# Mutations in a minibinder against a DUF2087 domain-containing protein

The target was a DUF2087 domain-containing protein from Micrococcaceae. Its binding site consisted mainly of helices and loops, with hydrophobic side chains lying beside acidic and basic ones.

Target sequence: MTASDDSSASVPWQRVFAALANDKLRLAYGLAVAHGVDRLDPREIRKLSDAGLLTTGPDGAPVVSGSVFATALAASASPQPTGVDRFFHDGRITAVPRRTEDRDELLGHLAIRLFGVEDVLTEAEVNRLLATVTRDVPALRRALVDSGFLTREADGSLYWRSA

Starting 88-residue minibinder: SPGNYAVPGVNERMFRYMARMVELHLRWAEENGVDLDSMSDDELIDLAIALSRRDPYFHRFIMELARKPGFRELMREVVREAMRRLRR

Here is the predicted structure of the unmutated complex.
Amino acid sequence: MTASDDSSASVPWQRVFAALANDKLRLAYGLAVAHGVDRLDPREIRKLSDAGLLTTGPDGAPVVSGSVFATALAASASPQPTGVDRFFHDGRITAVPRRTEDRDELLGHLAIRLFGVEDVLTEAEVNRLLATVTRDVPALRRALVDSGFLTREADGSLYWRSA
Amino acid sequence: SPGNYAVPGVNERMFRYMARMVELHLRWAEENGVDLDSMSDDELIDLAIALSRRDPYFHRFIMELARKPGFRELMREVVREAMRRLRR
């Protein structure tokens, strides 16, 4: 086993499925599984790697992850000791809490769960991630930006996690 | 803000979130027999990092921050605030 990035072991299933909800990335992943990564362009490789679907092989080159699905399932099975689960019903929030401490707790949790520190995302990519945890994507997106957990370009073209 | 934190990009709300998470983890540790009052700030930082493993998403976040300059200085502020909250 060559060096693995321990942080990849914590990729949540939401990031995996949000990446595969993109038709182009899903096709690219299928090609990688069937033929290796040689047919993928560098942006596709980066996006799939950010989602944990590709990892670093023994020679430093990207390879299809053999473990991302099992790891994501294992991570999702553990109860959160912090009590954040109280905000969810059937895996989704129903509304952003009005009380400031509850709001910050939930939004902070969602920000670190759904977005990687190096992610720079389009609004469509943000929406795909948020759709995994809310039915009201615009409200949650606004709350994350207004709270300062997400930052965006003034024209809304790109989003990133503030920290 | 003149109170910005040692790690770039961390704002007051992210700091409060981190302090809340560490507070909950330290509370759990104390309920399970750890004597927090005997620990130095550096020991509390190391404990908080270890306890973050109980929350895989928070642990990933902590390990991401650990790559940045200023991480331990930020964590010192975080554990001090967490202990203040735990003892109020």

All structures and binding effects described here were predicted by computation, and none was measured in a laboratory.

In the starting model, binder helix 1 placed M14 and Y17 against target F149, while its R16 and R20 formed salt bridges with target D104 and E105, respectively. Binder helix 3 lay against target H109, I112, R113 and V117. Each round mutated the parent, meaning the best design up to that point.

## Helix 1 and the surface around target F149

In round 1, Y17D appeared to impair predicted binding severely. The binder's tyrosine had rested against target E105, G108, H109, I112 and F149, but the aspartate variant could not be placed reliably on the target. Losing the ring and putting a negative charge near target E105 may both have been costly. The starting design remained the parent.

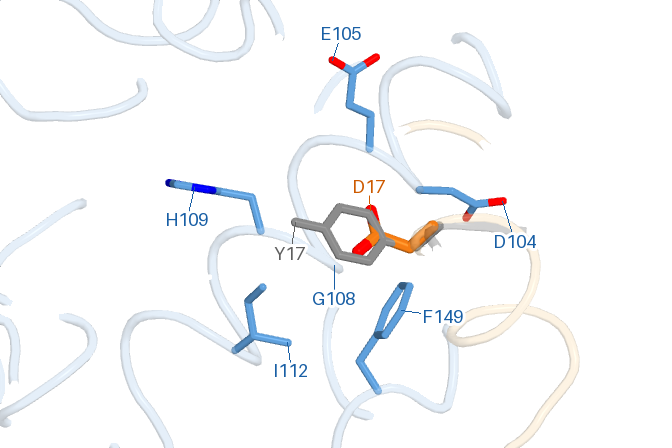
Y17D laid onto the parent's pose, with the old side chain in gray, the new one in orange, and target D104, E105, G108, H109, I112 and F149 in blue. Here and below, any dashes link polar atoms that lie close in one sampled model; the text follows the consensus of the predictions, so the two can differ.

For the Y17I variant in round 2, computed affinity declined sharply, and the mutation was discarded. Again, no dependable bound arrangement emerged. Hydrophobicity alone therefore seemed insufficient, perhaps because a short, branched side chain could not span the surface that tyrosine had covered.

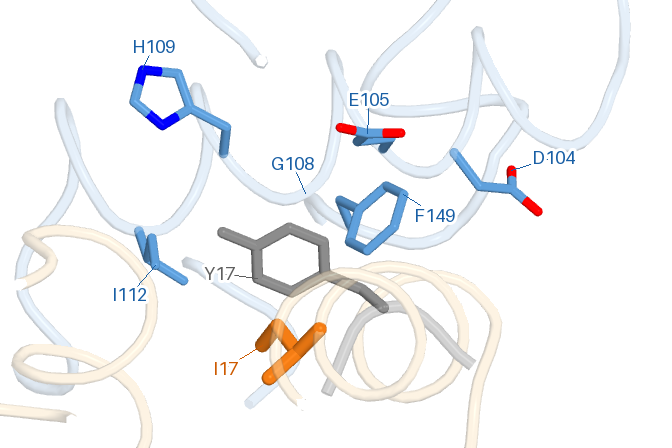
Y17I laid onto the parent's pose, beside target residues including E105, I112 and F149.

In round 3 simulations, the M14W variant was predicted to bind far more favorably than the parent and replaced it. Methionine had contacted target F149 and A163. Tryptophan kept both, reached target A111 and I112, and hydrogen-bonded to target S162. Its broad indole ring probably filled this hydrophobic patch more completely while offering a polar group at the edge. Elsewhere, new hydrogen bonds joined binder N11 to target S162 and binder R54 to the backbone of target A77.

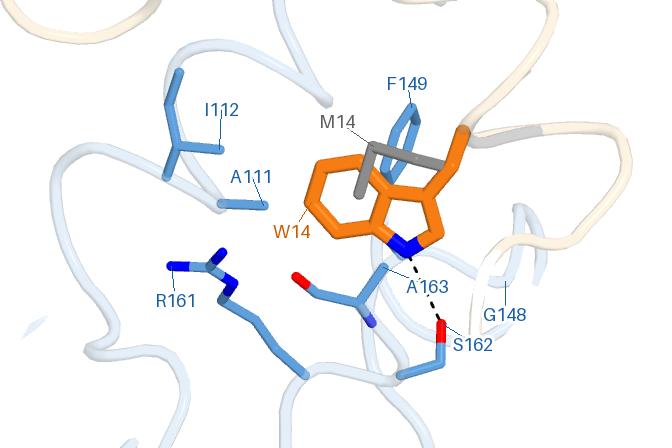
M14W with the old binder laid onto the new pose, among target residues including A111, I112, F149, S162 and A163.

## The N-terminus and the charged side of helix 1

The S1N variant of round 4 looked like neither a better nor a worse binder in the model and was not kept. Neither residue made lasting target contact from this terminal loop. Packing of binder V34 against target A70 and of binder E43 against target G66 disappeared without evident cost.

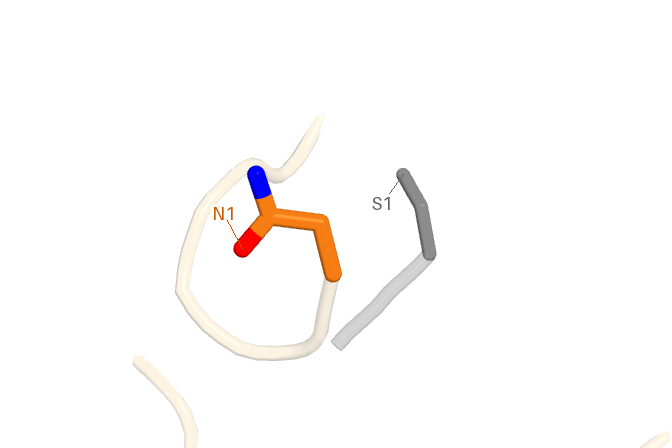
S1N with the old binder laid onto the new pose and no target residue near enough to draw.

Following R20D in round 5, the complex was predicted to be about equally stable, so arginine stayed. Binder R20 had formed salt bridges with target E101 and E105 but had also sat near the positive target residues R86 and R99. Aspartate made no persistent contact, and the binder shifted, bringing its W14 against target R161 and S162 and drawing its Y17 away from target E105 and H109. The lost attraction may have been offset by reduced repulsion and new packing.

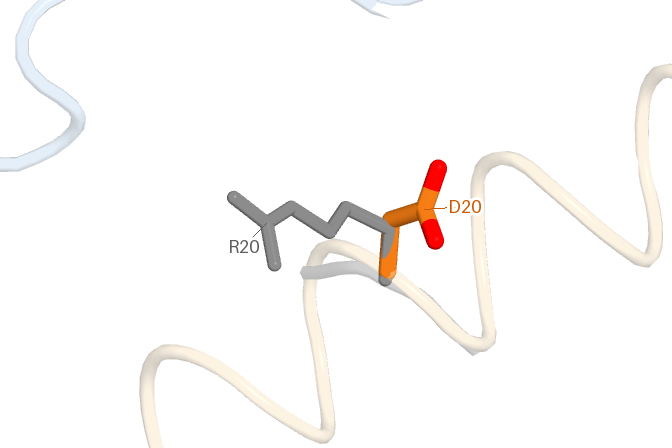
R20D with the old binder laid onto the new pose and no target residue within drawing range.

Round 6 introduced R13G, and predicted affinity improved. Binder R13 had paired with target D104, hydrogen-bonded to the backbone of target S147 and leaned on target S147 and F149, which glycine only grazed. However, the arginine had also been close to target R103, so relief of charge repulsion was one possible explanation. Binder N11 and R16 gained packing against target G148 and D104, respectively, and binder R54 moved its hydrogen bond from target A77 to Q80. M14W/R13G became the parent.

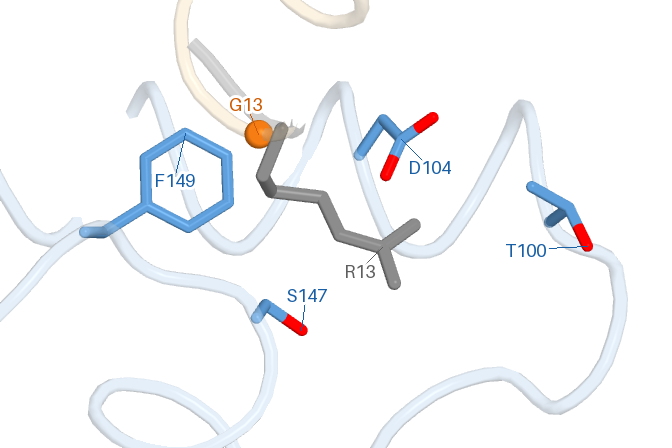
R13G beside target T100, D104, S147 and F149.

## Packing and charge along helix 1

In round 7, W14V appeared to weaken modelled binding, and tryptophan was retained. Valine still touched target F149 and A163 but lost the packing against target A111 and I112 and the hydrogen bond to target S162. Binder N11 also lost its bond to that serine. This largely reversed the contact gains of round 3, suggesting that the site rewarded the reach and hydrogen bonding of the indole.

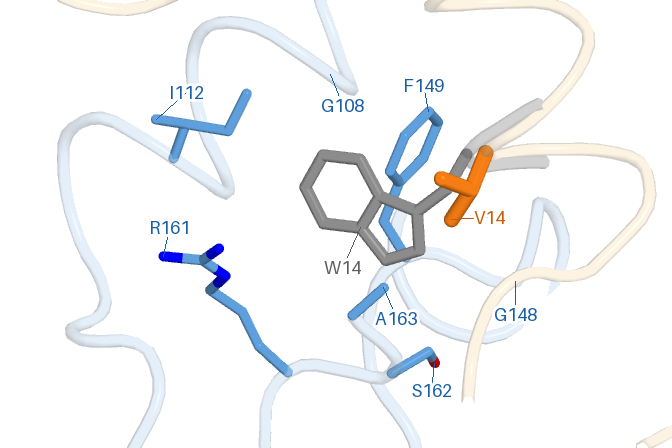
W14V among target residues including I112, F149, S162 and A163.

For the R20K variant in round 8, predicted affinity held steady and the parent was unchanged. Lysine preserved the packing and salt bridge with target E101, gave up the bridge to target E105, and avoided the like charges of target R86 and R99. As with aspartate, favorable and unfavorable interactions seemed to be lost together.

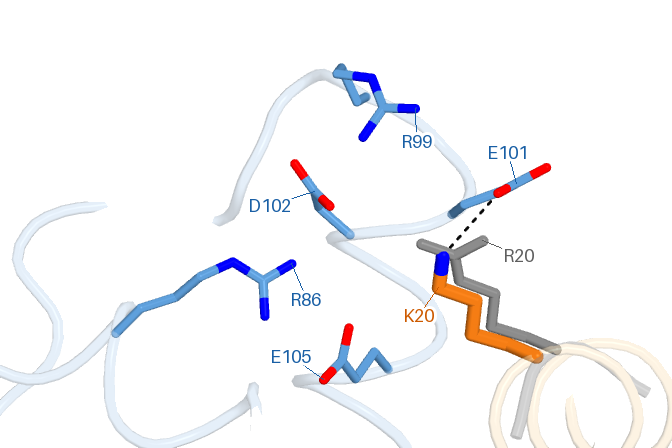
R20K beside target R86, R99, E101, D102 and E105.

## Helices 2 and 3 and the binder loops

In round 9 simulations, the R60Q variant was computed to bind about as favorably as the parent and was set aside. The arginine in binder helix 3 had hydrogen-bonded to the backbone of target I112, whereas glutamine only brushed that residue. The bond from binder R54 to target Q80 was also lost, suggesting that neither contributed much.

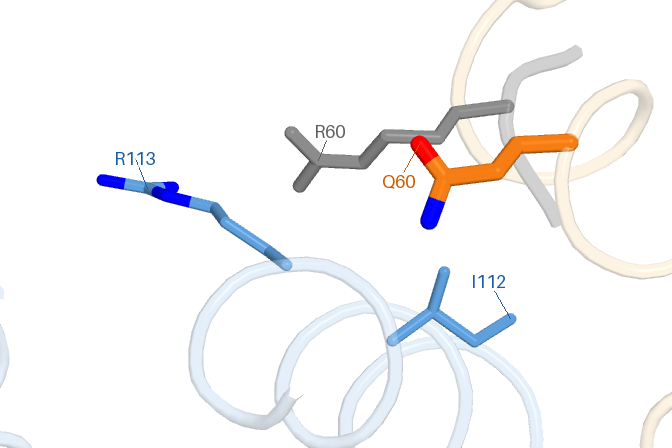
R60Q beside target I112 and R113.

The A48V variant of round 10 looked comparable to the parent in computed binding and was not adopted. Neither side chain engaged the target consistently from this helix 2 position. Changes elsewhere, including lost packing between binder F61 and target A163, had no clear net effect.

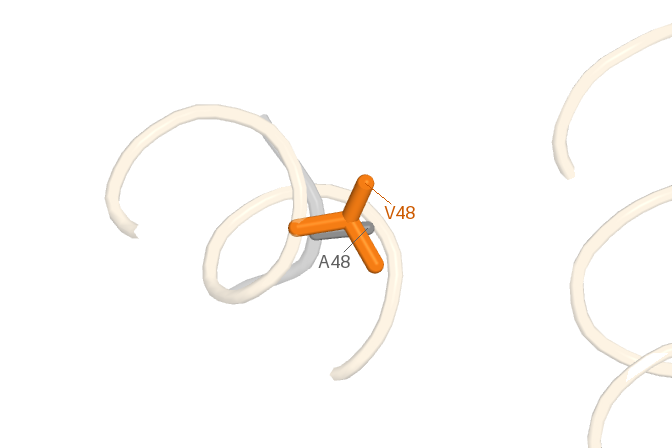
A48V with the old binder laid onto the new pose and no target residue close enough to show.

Following M39H in round 11, the modelled complex was about as stable as before, and methionine stayed. In this binder loop, methionine had skimmed target S67, while histidine skimmed target G66 and A70. Such light contact probably gave the target little basis for preferring either side chain.

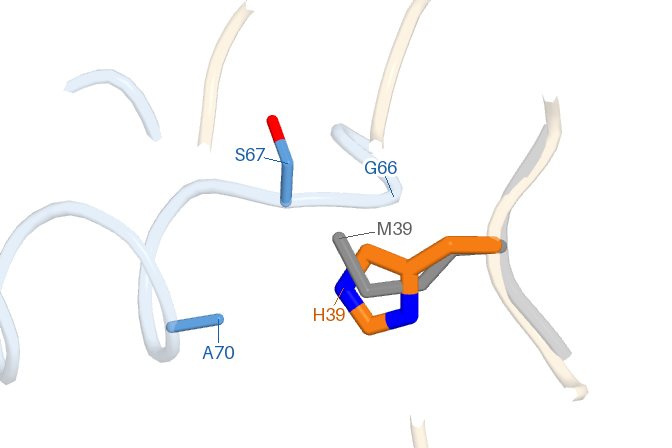
M39H beside target G66, S67 and A70.

Round 12 introduced P8R, and predicted affinity was maintained. The binder's loop proline had made no sustained contact, and arginine only just reached target S162. The added charge found no salt-bridge partner on the target, and the mutation was not carried forward.

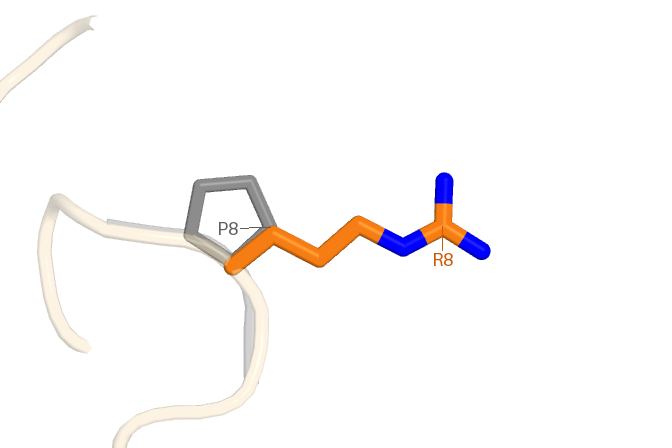
P8R with the old binder laid onto the new pose and no target residue near enough to draw.

## The target-facing helices 1 and 3

In round 13, R16N appeared to have no effect on predicted binding, leaving the parent in place. Binder R16 had lain against target D104 and formed a salt bridge with it, whereas the shorter asparagine scarcely reached it. The bridge seemed dispensable, as can happen when water competes for charged groups.

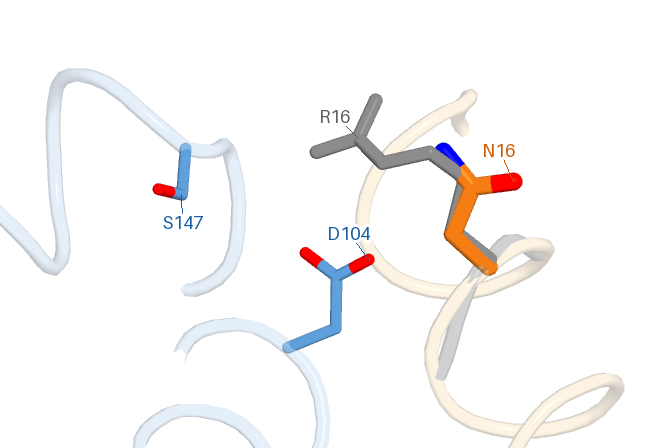
R16N beside target D104 and S147.

For the R67L variant in round 14, computed affinity was essentially unchanged, and arginine was kept. Neither residue made stable target contact from this position in binder helix 3, consistent with tolerance of both a charged and a hydrophobic side chain.

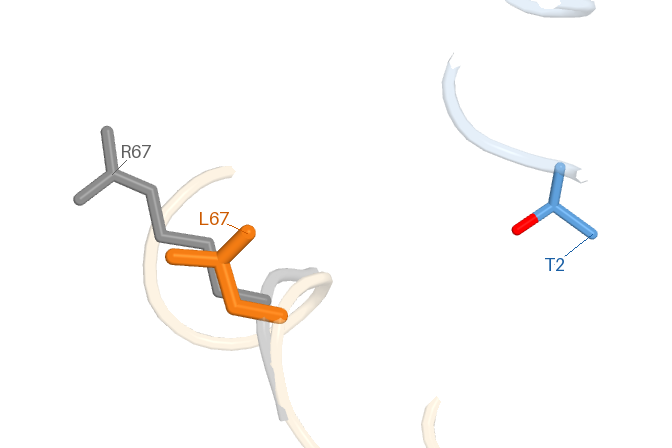
R67L shown with target T2.

In round 15 simulations, the R16Y variant was predicted to bind less favorably than the parent and was rejected. Tyrosine made only marginal contact with target D104, and the binder moved. Its M21 and L24 met target T82, while its R20 lost the packing and salt bridge with target E101. Asparagine had given up the D104 bridge without penalty, so the bulky ring and the accompanying shift were likelier causes than the missing charge.

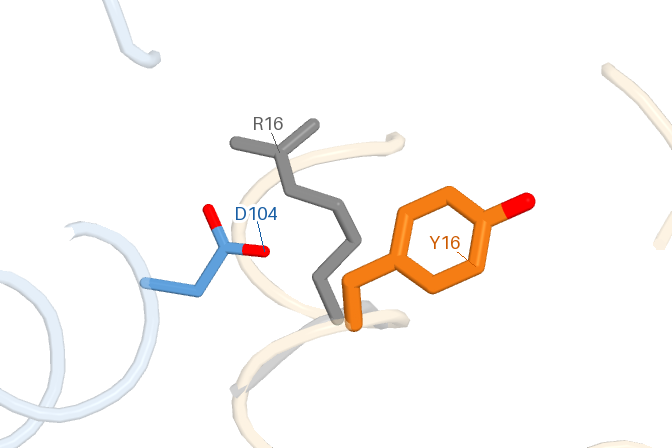
R16Y with the old binder laid onto the new pose, beside target D104.

The Y17F variant of round 16 looked like a worse binder than the parent in the model and was not kept. Phenylalanine retained contact with target G108, I112 and F149 but exchanged target E105 for H109. The pose shifted, and packing was lost between binder R20 and target E101 and between binder E43 and target G66. The tyrosine hydroxyl may have suited the polar edge of this site, but no hydrogen bond was identified for it, so the contacts did not fully explain the decline.

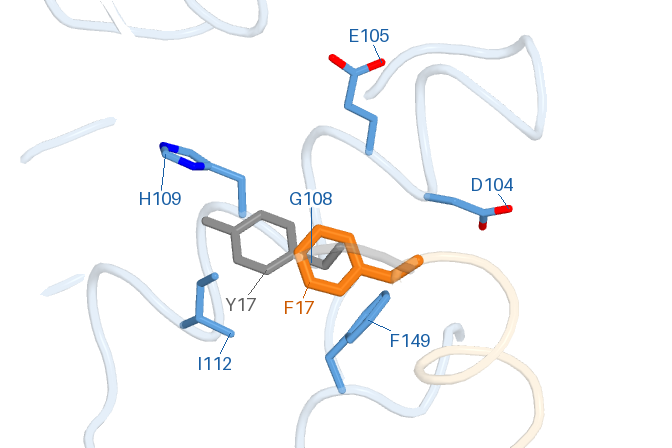
Y17F beside target D104, E105, G108, H109, I112 and F149.

## The interface as a whole

The best design was M14W/R13G, which had a confidently modelled interface and was predicted to bind far better than the starting design.

Final sequence: SPGNYAVPGVNEGWFRYMARMVELHLRWAEENGVDLDSMSDDELIDLAIALSRRDPYFHRFIMELARKPGFRELMREVVREAMRRLRR

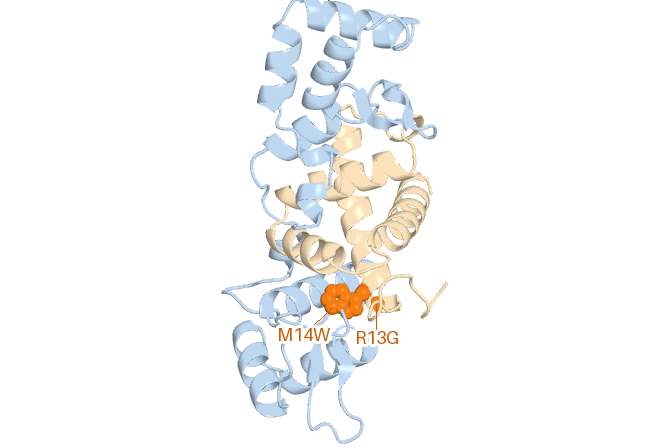
The whole final complex, with the target in pale blue, the binder in pale orange and the M14W/R13G changes as orange spheres.

The predictions favored a binder that covered target I112 and F149 with aromatic residues from helix 1. At binder position 14, tryptophan outperformed methionine and valine, combining broader packing with a hydrogen bond to target S162. At position 17, tyrosine was better than phenylalanine and far better than isoleucine or aspartate. At position 13, glycine was preferred to an arginine that approached target R103, although no other residue was tried there.

Binder N11, Y57, F61 and E64 added contacts around this core, and binder helix 2 lay along target A70, T71 and A74, but these contacts were not tested by direct mutation. The individual polar contacts of binder R16, R20 and R60 appeared replaceable, and mutations with little target contact brought no gain. Overall, the predictions favored keeping binder G13, W14 and Y17, and avoiding a smaller side chain at position 14, loss of the ring or hydroxyl at position 17, and a bulky tyrosine at position 16.